# A minibinder for a Bifidobacterium WHG domain-containing protein

The target is a WHG domain-containing protein from Bifidobacterium.

Target sequence: MGTGERLLRGDHLRASMDSGRWPRYMASGMGYITFAKTEPHLFSMLFMCDQSRDQRKRMELQLQPIIELIVRQLGMSADTATAFHMHMWIHVHGIASMIVTHYLDWDEQHIVDALSVEFHALSASIANQQGSGGVQ

Starting binder: MSRRERRRRYRRRYRRLSRDEIEALLLEYAFDVGFLYIFIEDNPPDSEDAKEARERLKEVRDMAIDLAVLLQ

The two are predicted to dock like this:
Amino acid sequence: MGTGERLLRGDHLRASMDSGRWPRYMASGMGYITFAKTEPHLFSMLFMCDQSRDQRKRMELQLQPIIELIVRQLGMSADTATAFHMHMWIHVHGIASMIVTHYLDWDEQHIVDALSVEFHALSASIANQQGSGGVQ
Amino acid sequence: MSRRERRRRYRRRYRRLSRDEIEALLLEYAFDVGFLYIFIEDNPPDSEDAKEARERLKEVRDMAIDLAVLLQ
């Protein structure tokens, strides 16, 4: 079940991540926002018009691979990684939605800079919370 | 195999998927489209890699549209 879909996914994702332009978690945000920017009508149909409780459940089912990535890449607990991702996803989805609705007209570099600032601010906030307990 | 023939094969597979599977695959295809656009911009426009990526982009975009229609 789903073997063909996983093969296609693996090919595309690996090729994009092998570019080496961004850390892997940041690359996922760039991919999502670039989709919104290049295919705004499809993005609106898929991610902005059908926000029922069933859609939230679908998004929750897709979280596990992303949470595992954050745990491996950033050394967070699973609970902390879930919170981190929710903050970042709200930011990423917000940018994507605002681009689609023409509130923002950012080019790629502006998007990269914004995600980088948010990513590092959230990472630093978590590190300070963990370090404040006297852990080296 | 031509792009049209591959699309017909994928469309037959998609009819067997549950709604949850269709939605998960759509999210993955959305990321793939975004990454292919990024890859195309990062390579010389007349390179073989960029040409292949543009053809793949058309294919993935078509598959995403076909899946989105099934959710209607």

Every structure and binding outcome here comes from prediction, and none has been measured.

## The middle of the binder's helix 2

Round 1 tries D32→E, at a binder aspartate that rests against target H12. The mutant is predicted to bind about as well as the starting design, so D32 stays. The pose shifts and the glutamate meets target L13, but the longer reach with the same charge seems to add little.

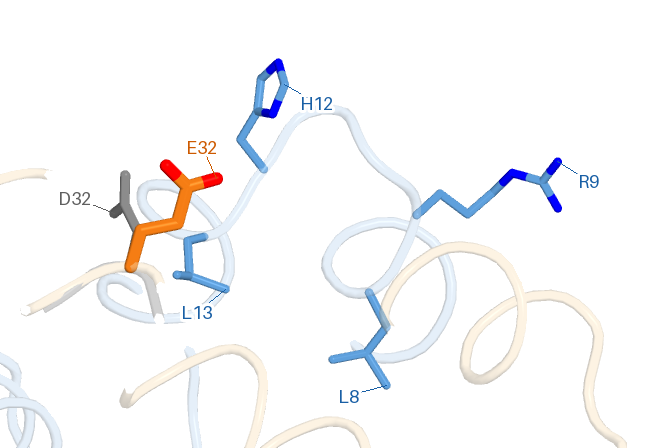
D32→E near target L8, R9, H12 and L13, with the old side chain gray, the new one orange and target residues blue. These views use one predicted model apiece and draw its polar contacts as dashes; only those that persist from model to model count as bonds in the text.

Round 2 makes F31→T, replacing a ring that lies against target S28 and Y32. The modelled interaction is strengthened, and this becomes the best design so far. Threonine sits against target G31, and the shifted pose brings binder I65 to target L42. Removing a bulky, rigid ring may let the helix settle more comfortably.

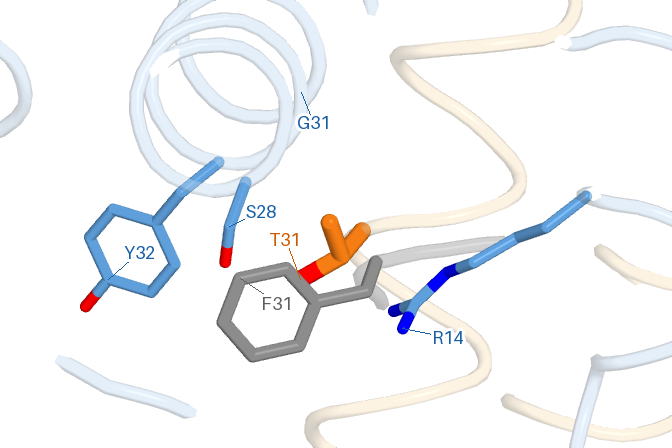
F31→T with target R14, S28, G31 and Y32.

Round 3 combines Y37→K + E41→K. Binder Y37 touches target T38 and hydrogen-bonds to target E39, while E41 has no lasting partner. The pair strongly favors predicted binding, and both edits are carried forward. In an adjusted pose, K37 hydrogen-bonds to T38 and forms a salt bridge with E39, and K41 forms one with target E108. Positive charge plausibly suits these acidic residues, though this round cannot divide the credit.

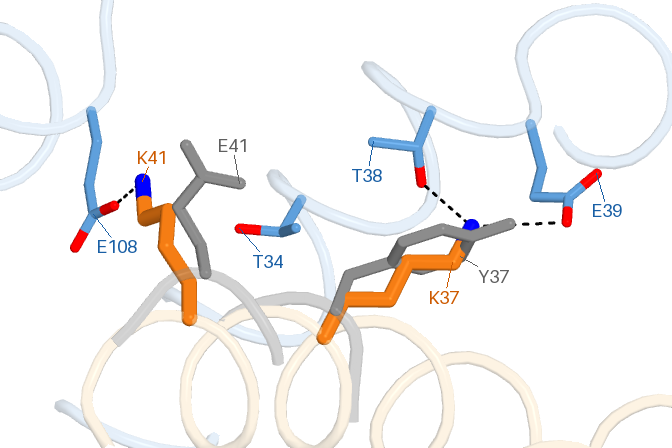
Y37→K + E41→K with target T34, T38, E39 and E108.

Round 4 tests T31→M, where the threonine now contacts target S28 and G31. The edit is expected to leave the binder about as potent as the best design so far, and T31 remains. Methionine touches target S28 and Y32, as phenylalanine did, so the earlier difficulty may lie in the ring's shape more than in those contacts.

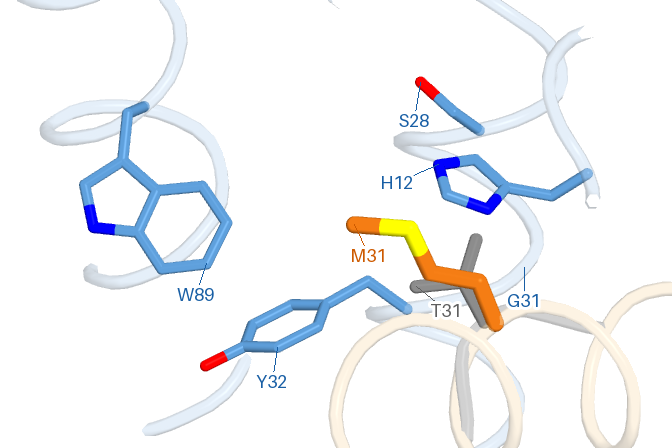
T31→M with target S28, G31 and Y32.

## Along helix 2 and its flanks

Round 5 pairs D20→W + D32→Q. Binder D20 lies against target K57, and D32 grazes target H12 and L13. Here computed binding holds steady, and neither edit is kept. The pose moves, with tryptophan covering target D54, K57 and L61 and hydrogen-bonding to the D54 backbone, while glutamine brushes target L8. A broader contact need not bring a predicted gain.

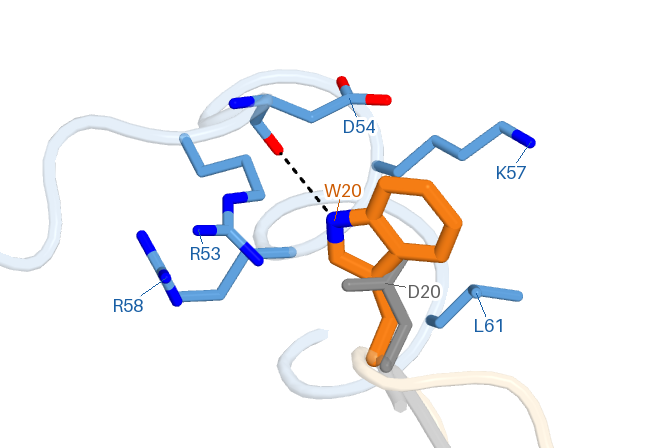
D20→W with target D54, K57 and L61.

Round 6 makes Y10→R + K37→Y. Binder Y10, in helix 1, touches target L8, and K37 engages target T38 and E39. This mutant is predicted to bind less avidly than the best design so far and is dropped. The pose shifts, R10 finds no stable partner, and tyrosine offers E39 a hydrogen bond in place of a salt bridge. Losing that charge pair is a likely cause, but losing Y10 may also matter.

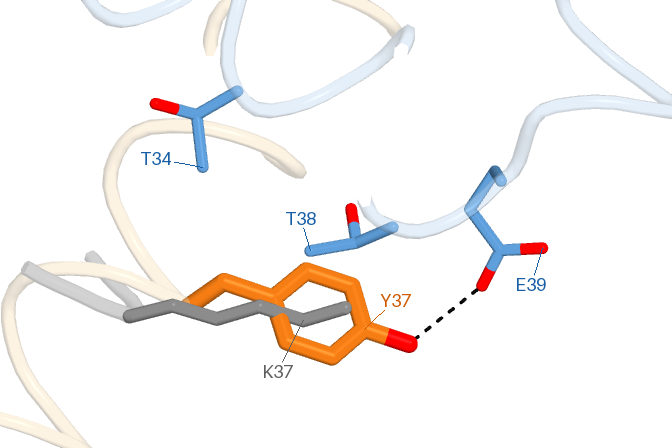
K37→Y with target T34, T38 and E39.

Round 7 tries L36→T, at a binder leucine with no persistent target contact. The modelled interaction is preserved, and L36 stays. Threonine does not engage the target either, which probably explains the indifference.

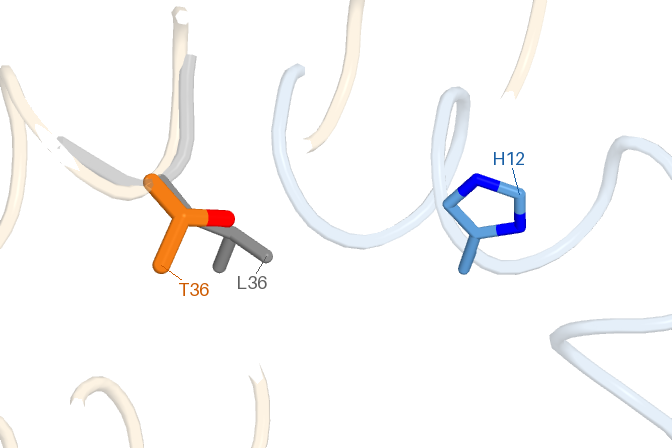
L36→T with target H12.

Round 8 introduces F35→E, where the binder's ring lies among target S16, S19, W22 and A27. Applied to the best design so far, the edit favors predicted binding and is adopted. Glutamate retains the A27 contact and forms salt bridges with target R14 and R24, suggesting that an acid serves this site better than a ring. The altered pose may help too: binder D32 pairs with R14, and binder F39 reaches target L13 and S16.

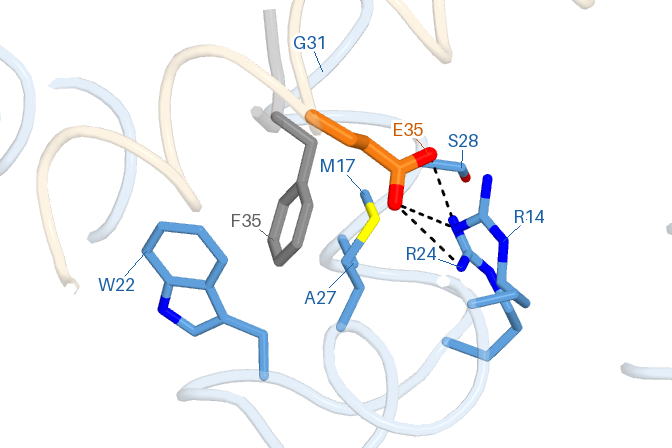
F35→E with target R14, W22, R24 and A27.

## The early turns of helix 2

Round 9 tests L27→R. This binder leucine nestles among target Y32, F47, Q62 and W89. The edit is expected to make the binder less potent, so it is discarded. Arginine still touches the aromatic residues and hydrogen-bonds to Q62, but that bond probably cannot repay the cost of drawing a charge out of water into a largely nonpolar pocket.

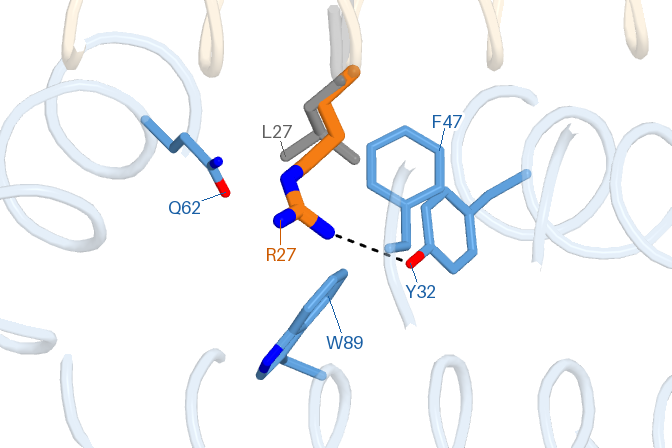
L27→R with target Y32, F47, Q62 and W89.

Round 10 joins R9→L + E23→Q. Binder R9 has no regular target contact, whereas E23 forms a salt bridge with target R58. Here predicted binding stays level, and the pair is not retained. L9 remains unengaged, while Q23 still lies against R58 and gains a backbone hydrogen bond with target Q62. The salt bridge appears dispensable.

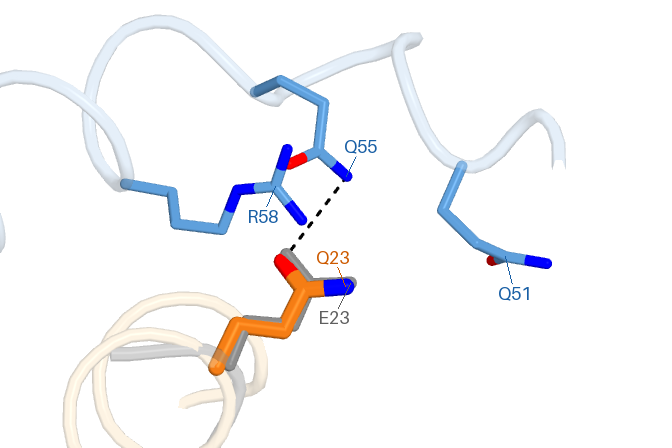
E23→Q with target Q51, Q55 and R58.

## Charged side chains on helix 2

Round 11 makes E23→K + E35→D. Binder E23 pairs with target R58, and E35 with target R14 and R24. By prediction, the mutant should bind less avidly than the best design so far, so both glutamates stay. K23 forms a salt bridge with target D54 but sits near the positive R58. D35 loses its arginine partners and hydrogen-bonds to the backbone of target G31. Repulsion, shorter reach or both could be responsible.

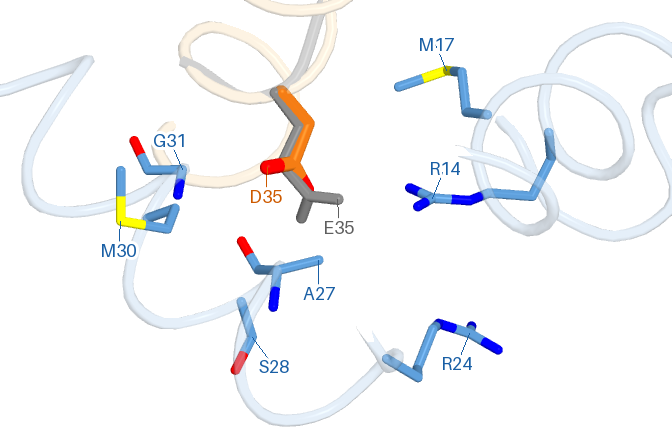
E35→D with target R14, R24 and G31.

Round 12 revisits D32→E, now that the aspartate pairs with target R14. The computed interaction is essentially unchanged, and D32 is kept. Glutamate only skims R14, which suggests that this particular salt bridge contributes little.

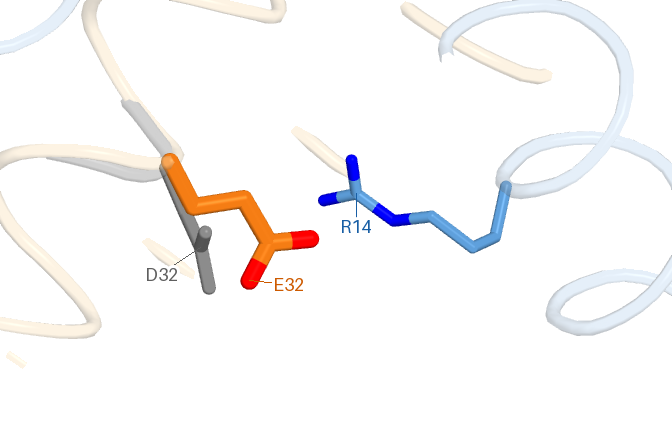
D32→E with target R14.

Round 13 tries K41→N, at the binder lysine paired with target E108. The edit is predicted to be binding-neutral and is not adopted. Asparagine holds no lasting target contact, so the E108 bridge seems optional. This points indirectly to K37 as the more useful lysine from round 3.

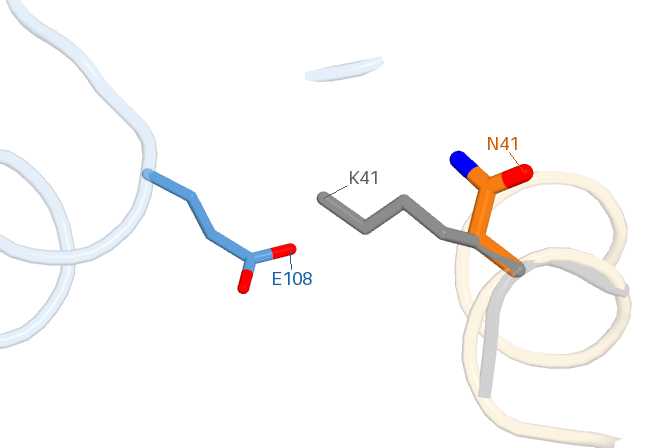
K41→N with target E108.

## Nonpolar contacts and the periphery

Round 14 combines V33→A + A68→E. Binder V33 rests on target F35, and A68, in helix 3, lightly touches target M45 and L46. The pair is expected to render the binder far less potent and is rejected. The prediction cannot place this variant reliably, so there are no new contacts to interpret. Lost packing against F35 and a charge beside nonpolar residues are both possible causes.

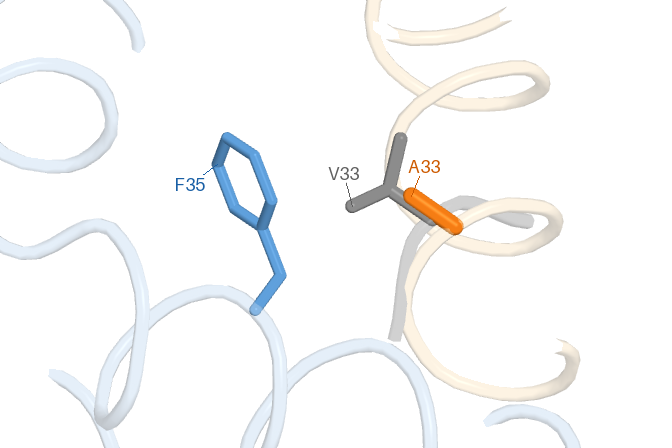
V33→A with target F35, the variant laid onto the earlier design's pose.

Round 15 makes R9→K, at a binder position in helix 1 without a consistent target partner. Here the edit keeps modelled binding steady, and R9 stays. Lysine preserves the charge and is equally unengaged, so the target presumably sees little difference.

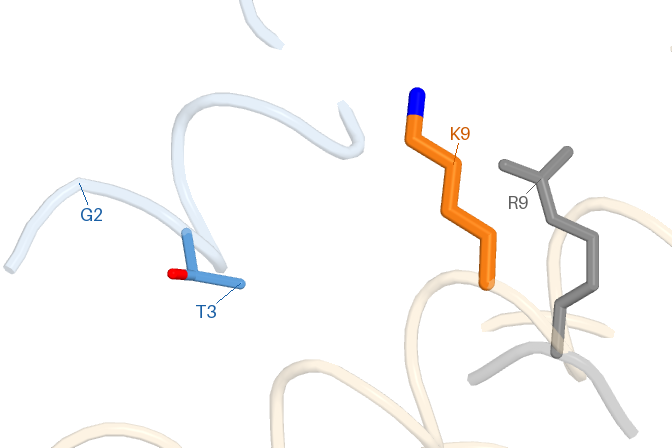
R9→K with target G2 and T3.

Round 16 tests L27→S, returning to the leucine among target Y32, F47, Q62 and W89. The mutant is predicted to bind far less avidly than the best design so far and is set aside. Serine reaches only F47, and as the pose shifts, binder D20, T31 and L36 lose contacts too. A small polar side chain probably leaves the pocket underfilled.

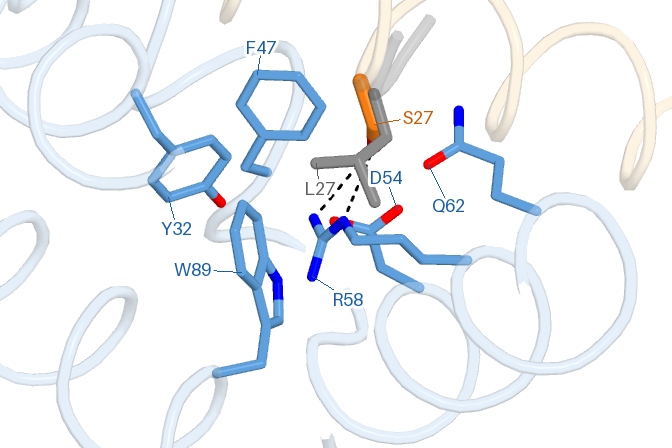
L27→S with target Y32, F47, Q62 and W89.

Round 17 pairs R6→W + D20→Q. Binder R6 has no settled target contact, and D20 lies against target K57 and R58. The computed interaction is preserved, and neither edit is taken up. W6 finds no partner, while Q20 just grazes target D54, R58 and L61. Both positions appear tolerant.

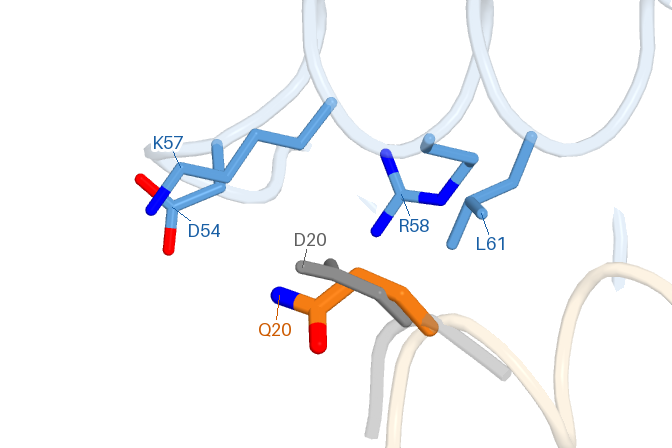
D20→Q with target D54, K57, R58 and L61.

## The interface as a whole

The best design overall is the one from round 8, carrying F31→T + F35→E + Y37→K + E41→K. It is predicted to bind far better than the start, with a confidently modelled interface.

Final binder: MSRRERRRRYRRRYRRLSRDEIEALLLEYATDVGELKIFIKDNPPDSEDAKEARERLKEVRDMAIDLAVLLQ

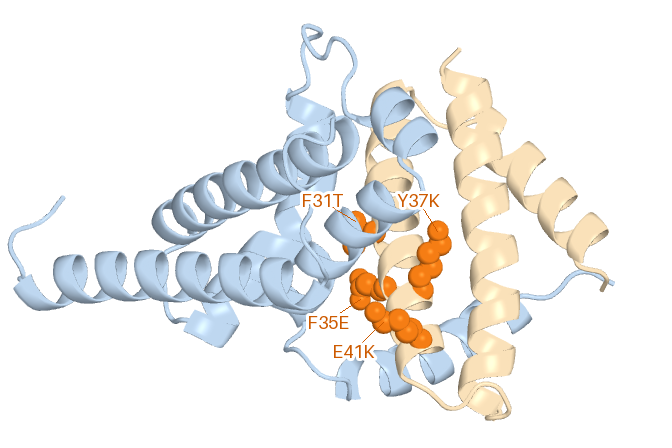
The final complex, with the target pale blue, the binder pale orange and side chains that differ from the start as orange spheres.

The predictions favor a binder whose helix 2 combines nonpolar packing with well-placed charges. At binder position 27, leucine suits the pocket of target Y32, F47 and W89, where arginine or serine should be avoided. Binder A30 and V33 cover target F35, and shrinking V33 while making position 68 acidic is strongly disfavored. Position 31 does better with threonine than phenylalanine and also accepts methionine.

Among the charges, the predictions favor glutamate at binder position 35, reaching target R14 and R24, and probably lysine at 37, beside target T38 and E39. Shortening E35 while placing a lysine near target R58 is best avoided. Binder positions 6, 9, 20, 32, 36 and 41 tolerate the substitutions tried and appear to offer the most freedom.